Designing a minibinder for a phage terminase small subunit

How does a small protein hold on to a helical surface that mixes oily side chains with charged ones? That is the problem at this site on the terminase small subunit of an Escherichia phage. Leucines, isoleucine and valine invite burial, while nearby arginines and glutamate need water or an opposite charge. Every structure and binding outcome here comes from a prediction model, and none is measured.

Target sequence: MITPAQQHWQNVMAQRAGRANEGVDHAARTAHEEVLYRLRLAQARLKGVQARSAKAAIKKELLPDFSGWIEGTLEADGGQQDEVIATLMVWAIDCGDLPLALRIGAYVVRHNLIMPDNFGRTAATVLTEQICNPVLTQAGADAD

Starting binder, 74 residues: QKRKLVFSDEELKDLAEILEALMENPSEDPFYRFAELFKYFDPDTIERLLEFVDDTKVKRRIRRIFRRLFKRSF

Computed backbone of the complex, before any changes:
């Protein structure tokens, strides 16, 4: 778990990354590399877990460590390609955090970000398939 | 049928933005699939959602879909 100071720093750097003209903010680039490294460590941990529900629990545990990057990225609204934010949209969906999923989803679709997807699906398609199918299934079950 | 999805104003704002973006997709199929959620919205929620939608084409489409979904429910 990262500290409040680290969260603030990630927020500031994510905002700088979103506002930078291409390739001139070395500190923001380094910060993106750091958050991506933390994402890669989390993904490696998830590979060792088989049950989908156990993966979702780990994602829910780890999501708060990325809150600074998420909030800073959304605030700046820069639209740069960013594997971290795109992956975190999917994690929010997997955790059932609908408010967070919609907030990130609006950004990802608005900017048509490249998704971490084996089939090259667009952000719009991934959002639709990942949110609508589970939500519609759950809502139908609750109605009965 | 007795239970409906409940949304905050902030969630509806984000949902409106998503729906507007999906409408501009070359294929409208994602828009219509996402609109299937309207089955689980009550009428007040649809009216609240429409307050956050800026594009009149999108508003018209949402109203049409909602009316179709609920004509047989009343």
């Amino acid at each position: 778990m990262i500290t409040p100071a680290q969260q603030h720093w990630q927020n500031v750097m994510a905002q700088r990354a979103g506002r930078a003209n291409e390739g001139v903010d070395h500190a923001a680039r380094t910060a993106h590399e750091e958050v991506l490294y933390r994402l890669r460590l989390a993904q490696a941990r998830l590979k060792g877990v088989q049950a989908r529900s156990a993966k979702a629990a780990i994602k829910k545990e780890l999501l708060p460590d990325f809150s600074g990057w998420i909030e800073g990225t959304l605030e700046a609204d820069g639209g740069q390609q960013d594997e971290v934010i795109a992956t975190l949209m999917v994690w929010a969906i997997d955790c059932g955090d609908l408010p967070l999923a919609l907030r990130i989803g609006a950004y990802v679709v608005r900017h048509n970000l490249i998704m971490p997807d084996n089939f090259g699906r667009t952000a719009a398609t991934v959002l639709t398939e990942q949110i609508c199918n589970p939500v519609l299934t759950q809502a139908g079950a609750d109605a009965d | 049928q007795k239970r409906k999805l409940v949304f905050s104003d902030e969630e509806l704002k984000d949902l409106a933005e998503i729906l507007e973006a999906l409408m501009e997709n070359p294929s409208e199929d994602p828009f219509y699939r996402f609109a299937e959620l309207f089955k689980y919205f009550d009428p007040d929620t649809i009216e609240r959602l429409l307050e956050f939608v800026d594009d009149t084409k999108v508003k018209r489409r949402i109203r049409r879909i909602f009316r179709r979904l609920f004509k047989r429910s009343f």

The starting binder uses mainly two helices. The first lies against the target's Leu102, Ala106 and Arg110, and the second against its Thr128, Cys132 and Leu136. Each trial mutates the best design so far and is compared with it.

What does P30L do in the binder's second helix? Predicted binding is improved, and the mutation is kept. Pro30 only grazes the target's Ala124 and Thr128, whereas Leu30 rests against both and also reaches Thr125. The longer nonpolar side chain probably suits the methyl groups of this alanine and threonine patch.

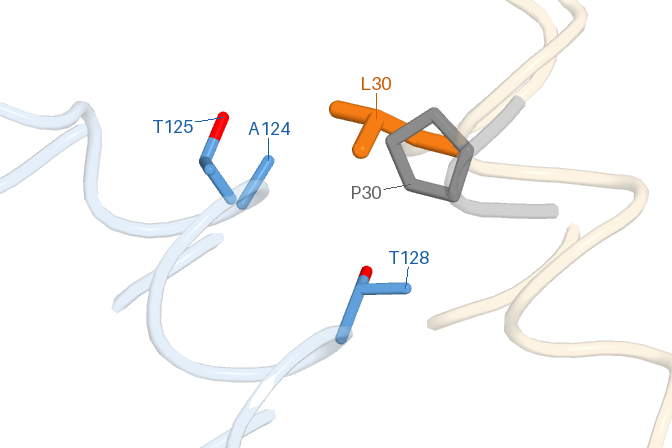
P30L beside the target's Ala124, Thr125 and Thr128, with the old side chain gray, the new one orange and target residues blue. Only one of the repeated predictions is pictured each time, with dashes for its possible hydrogen bonds; a bond that most other predictions lack is treated as absent in the text.

How does E11A fare in the first helix? It comes out ahead in the prediction and is carried forward. Glu11 lies against the target's Pro99 and Leu102, and alanine keeps only the Pro99 contact. However, the binder's Leu5 now meets the target's Leu98, and its Leu15 meets Leu102. Removing a charge from these oily surroundings may let the neighbors settle closer.

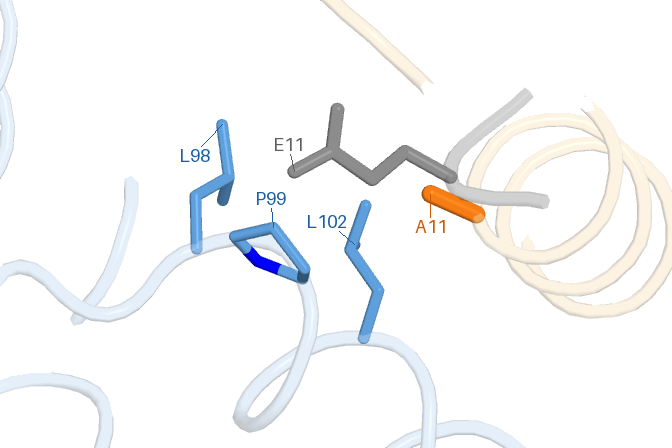
E11A with the target's Leu98, Pro99 and Leu102.

What comes of N25H + R33E + E36D? The variant ranks lower and is dropped. His25, in a loop, gains contact with the target's Ala124, but in the second helix Asp36 loses a faint touch on Cys132 and Glu33 gives up the salt bridge from Arg33 to the target's Glu129. Facing one acid with another is a plausible cause, though the trial does not isolate it.

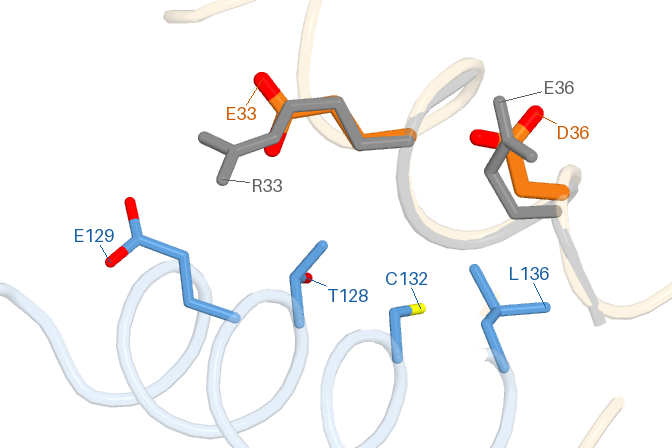
R33E + E36D with the target's Thr128, Glu129, Cys132 and Leu136.

And A21G, in the first helix? Predicted binding is essentially unchanged, so alanine stays. Its light touch on the target's Val109 disappears with the methyl group. Elsewhere, the binder's Leu37 and Tyr40 gain contacts with the target's Val135 and Leu136, while Glu17 loses packing against Arg110 and Tyr40 leaves Thr137. These exchanges may cancel.

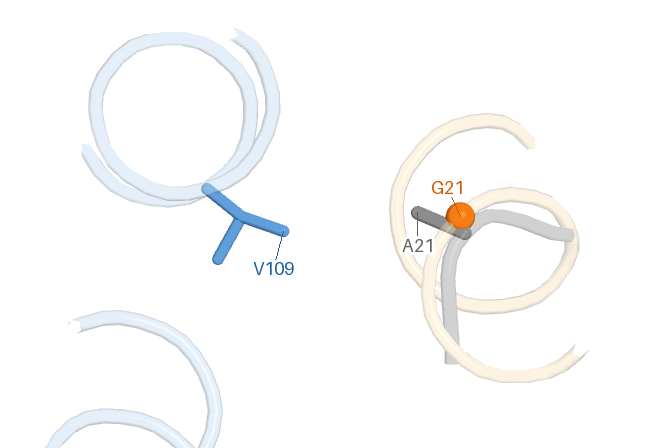
A21G with the target's Val109.

What is the effect of Q1S + Y40F + F70Y? The combination ranks higher and becomes the best design so far. Position 1, at the tip of the chain, and position 70, in the fourth helix, make no lasting target contact before or after. In the second helix, Tyr40 lies on the target's Thr137, while Phe40 lies on Leu136 and Ala141. A ring without a hydroxyl may suit these nonpolar partners, but the credit belongs to the set.

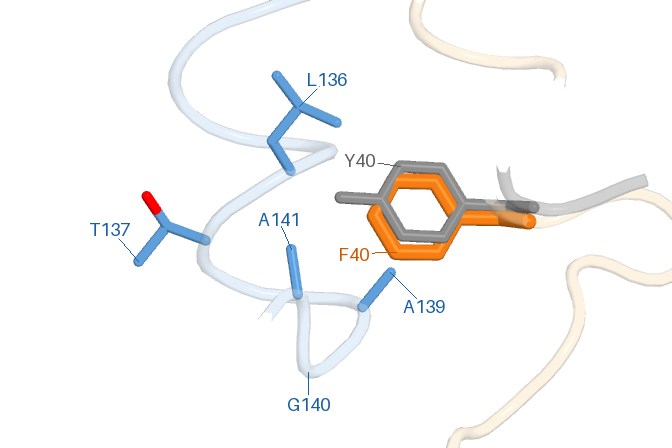
Y40F with the target's Leu136, Thr137, Ala139, Gly140 and Ala141.

How does L30E compare? Predicted binding is reduced, and leucine remains. Glu30 forms a hydrogen bond to the target's Thr122 but abandons Ala124, Thr125 and Thr128, and the binder's Phe40 loses the target's Ala141. One polar bond apparently cannot replace leucine's coverage of the patch.

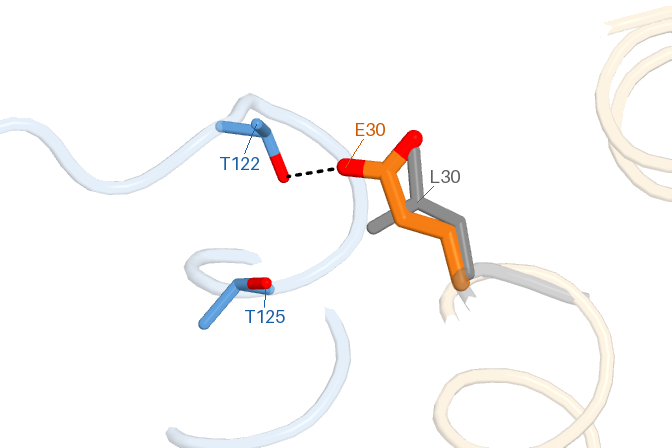
L30E with the target's Thr122 and Thr125, the earlier binder laid onto the new pose.

What does A21G do in the present background? It comes out ahead in the prediction and is adopted. Both alanine and glycine merely brush the target's Val109. The binder's Leu22 moves from the target's Ala124 to Val109 and Glu17 gains Ala106, while Arg33 loses packing on Glu129 and Phe40 on Ala141. Glycine may let the helix settle differently, but its earlier neutral result suggests that any benefit depends on the surrounding sequence.

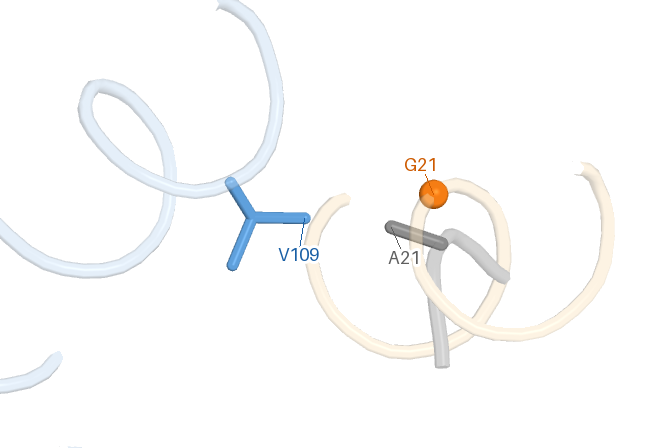
A21G next to the target's Val109.

What happens with L5I, in the binder's opening loop? It ranks far lower and is discarded. Leu5 sits against the target's Leu98 and Thr137, whereas Ile5 finds no steady partner. The binder's Phe7 also loses the target's Leu102, Leu22 slips from Val109 back to Ala124, and Leu37 gains Val135. The two side chains are equally large, so shape is the likely issue: isoleucine branches next to the backbone.

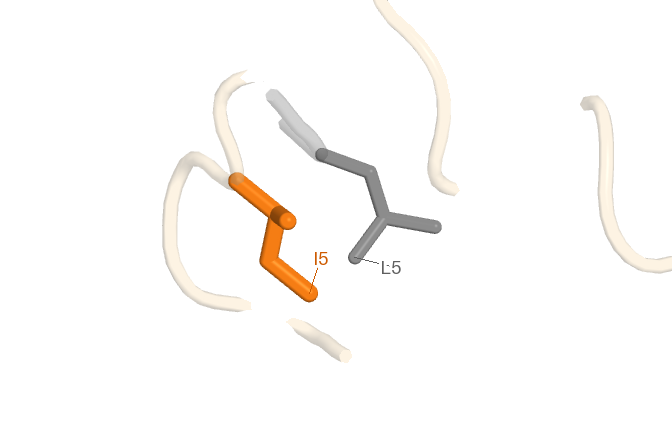
L5I, the earlier binder laid onto the new pose, with no target residue near enough to draw.

How about R33K + E36A + F40N, all in the second helix? Predicted binding is greatly reduced, and none is kept. Lys33 preserves the salt bridge to the target's Glu129, and Ala36 loses only a glancing contact with Cys132. Asn40 gives up the ring's hold on Cys132 and Thr137, while the binder's Glu17 and Leu22 lose the target's Ala106 and Val109. The missing ring is a likely contributor, though three residues change together.

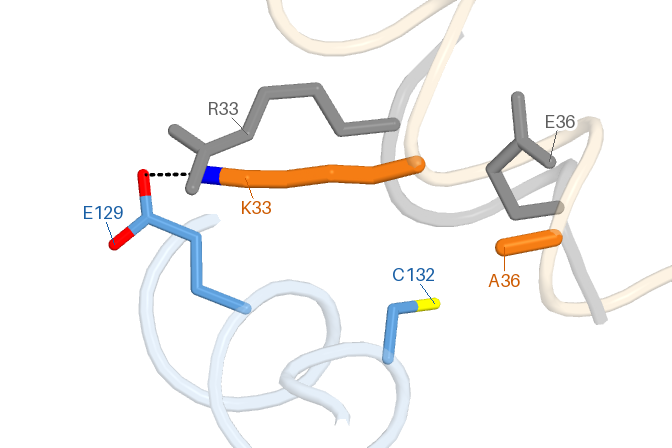
R33K + E36A with the target's Glu129 and Cys132, the earlier binder laid onto the new pose.

Where does L5I + E17N + R33T land? It falls far behind in the prediction and is rejected. The model cannot place this binder with confidence, so its new contacts are unknown. The mutations remove Leu5 along with the charges that pair with the target's Arg110 and Glu129. Since L5I is costly alone, the effect of losing those salt bridges cannot be judged.

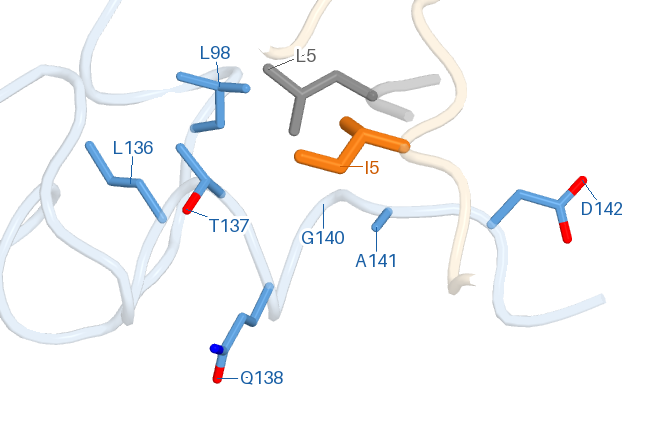
L5I, the variant laid onto the earlier pose, with the target's Leu98, Leu136, Thr137, Gln138, Gly140, Ala141 and Asp142.

What follows from F7L + A11E + E17K? This variant ranks much lower and is set aside. It adopts a different pose, in which Leu7 of the opening loop keeps the target's Leu98 but loses Leu102, and Glu11 lies against both leucines. Lys17 loses the target's Ala106 and the salt bridge to Arg110. A smaller nonpolar group, an acid among leucines and a positive charge near arginine could each contribute.

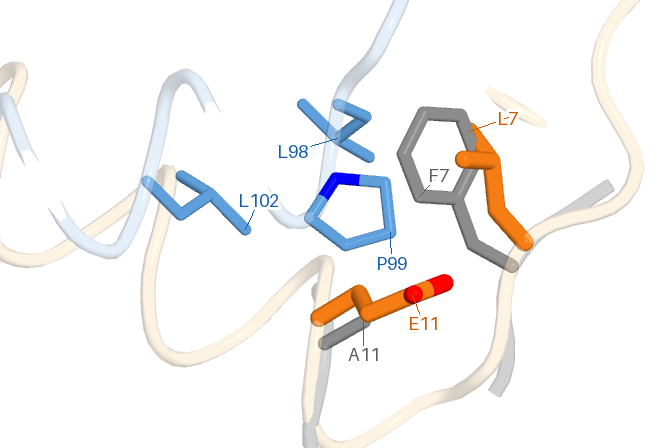
F7L + A11E with the target's Leu98, Pro99 and Leu102, the earlier binder laid onto the new pose.

What does S27L do in the loop between the first two helices? Predicted binding drops sharply, so serine stays. Neither residue has a steady target contact, yet the pose shifts, and the binder's Glu17, Ile18 and Leu22 lose the target's Ala106, Gly105 and Val109, respectively. Serine may help shape the loop that positions the helices, though the contacts do not establish this.

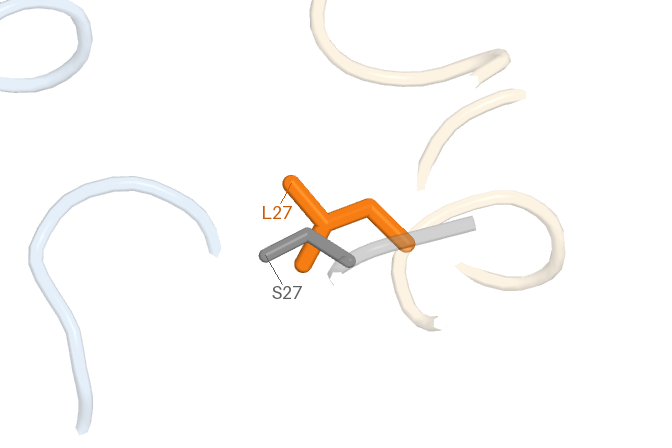
S27L, with no target residue close enough to show.

How does N25H behave alone? It ranks about level and is not retained. Asn25 has no steady partner, and histidine only skims the target's Asn112, Thr122 and Ala124. Such light contacts seem to add little, which also points toward the second-helix mutations as the trouble in N25H + R33E + E36D.

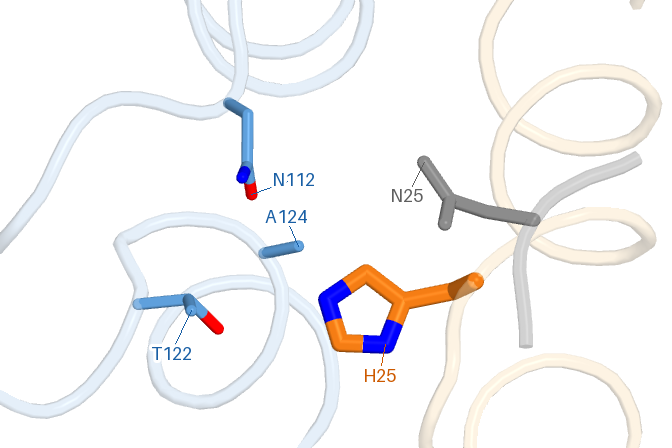
N25H with the target's Asn112, Thr122 and Ala124.

And F40N by itself? It comes out far behind in the prediction, and Phe40 remains. The small polar amide loses the target's Cys132 and Thr137, and the binder's Leu22 leaves Val109. This mutation is enough for a large loss, suggesting that the position needs a broad nonpolar face.

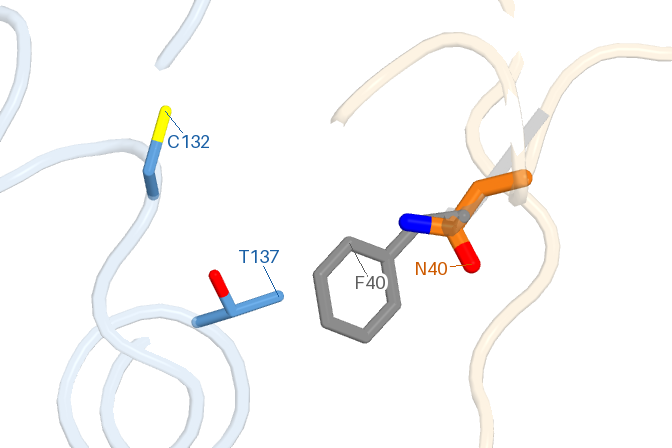
F40N with the target's Cys132 and Thr137.

What about R3I, in the opening loop? Predicted binding is much reduced, and arginine is retained. Arg3 just brushes the target's Gln138, while Ile3 rests on Ala139 and the binder's Leu22 loses Val109. These modest changes do not explain so large a drop.

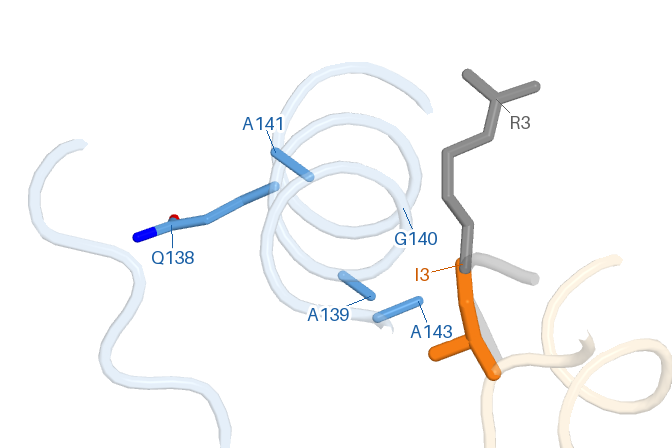
R3I with the target's Gln138, Ala139, Gly140, Ala141 and Ala143.

What does L69R do in the fourth helix? The prediction is about the same, and the mutation is not adopted. Neither side chain engages the target, which probably explains why such a different chemistry is tolerated.

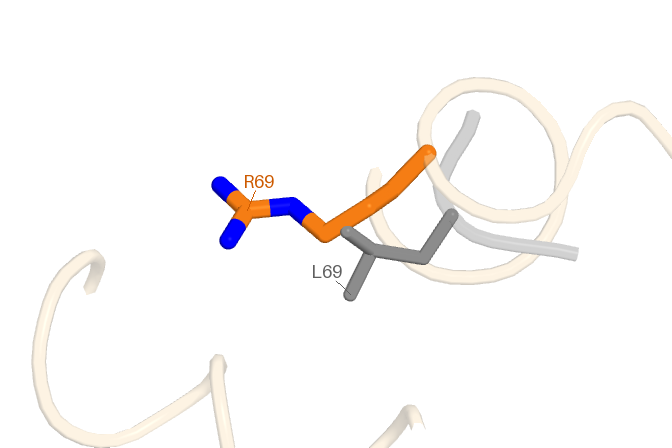
L69R, with no target residue within drawing distance.

How does L5T turn out? It ranks far lower and is discarded. Threonine loses the target's Leu98 and Thr137, as isoleucine does. Both replacements branch next to the backbone, supporting the inference that leucine's shape and reach matter here.

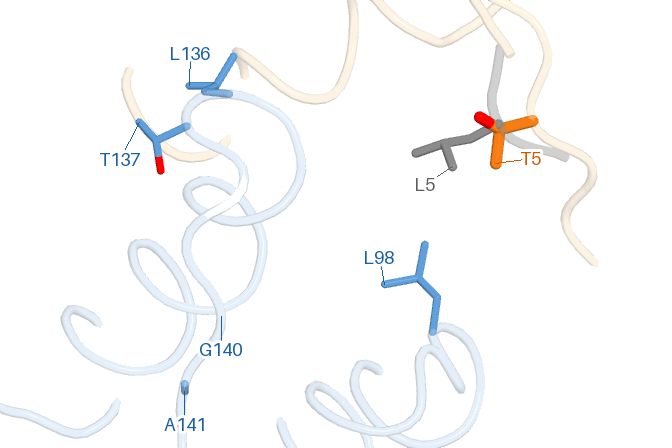
L5T with the target's Leu98, Leu136, Thr137, Gly140 and Ala141.

What is the result of K4R, one position earlier in the loop? Predicted binding is essentially unchanged, and lysine stays. The swap conserves the positive charge, and neither residue holds a target contact.

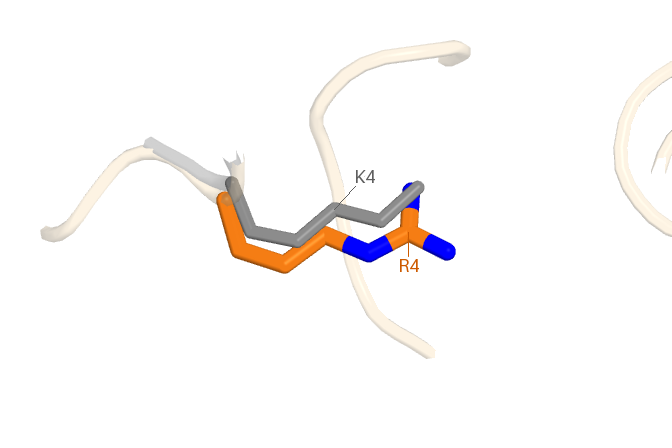
K4R, with no target residue close enough to appear.

How does E17D + R33T + K39R fare? It falls well behind in the prediction, a large loss, and is dropped. Asp17 keeps the salt bridge to the target's Arg110 but loses Ala106. Thr33 trades the Glu129 salt bridge for contact with Thr128, and position 39 in the second helix stays clear of the target. The pose shifts, with the binder's Phe34 gaining the target's Leu102 and Leu22 losing Val109. Shortening residues 17 and 33 may be responsible, but neither is isolated.

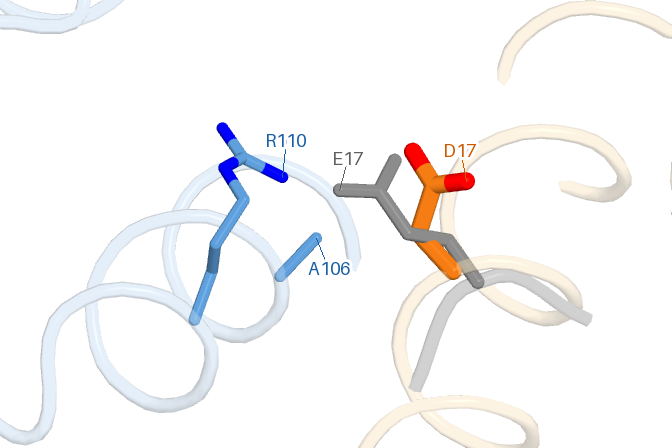
E17D with the target's Ala106 and Arg110.

The best design overall carries Q1S + E11A + A21G + P30L + Y40F + F70Y. It ranks far above the start, and its predicted interface is confident.

Final binder: SKRKLVFSDEALKDLAEILEGLMENPSEDLFYRFAELFKFFDPDTIERLLEFVDDTKVKRRIRRIFRRLYKRSF

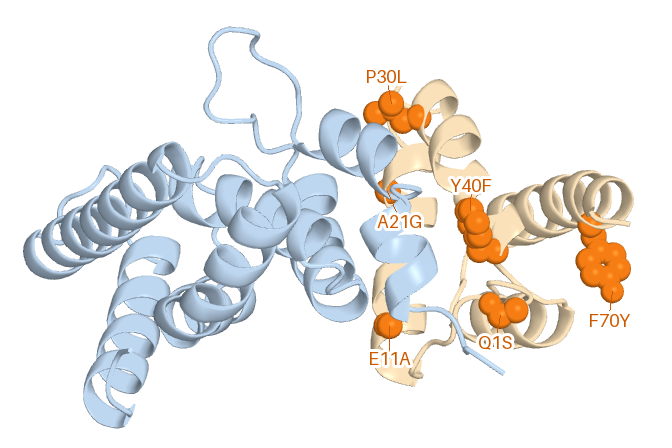
The final complex, with the target pale blue, the binder pale orange and side chains that differ from the start as orange spheres.

So what does this target want? The predictions favor well-fitted nonpolar side chains: leucine at binder position 5 against the target's Leu98 and Thr137, leucine at 30 on Ala124, Thr125 and Thr128, and phenylalanine at 40 against Cys132 and Thr137. The binder's Phe7, Ile18, Leu22, Phe34 and Leu37 complete the modelled hydrophobic surface, though none is tested alone. Small residues are favored at 11 and, depending on background, at 21. The binder's Glu17 and Arg33 pair with the target's Arg110 and Glu129, and every variant altering them ranks lower, always alongside other mutations.

The predictions argue against branching next to the backbone at binder position 5, an acid at 30 and a small polar residue at 40. They also favor leaving the loop residues Arg3 and Ser27 in place, even though these have little or no contact with the target.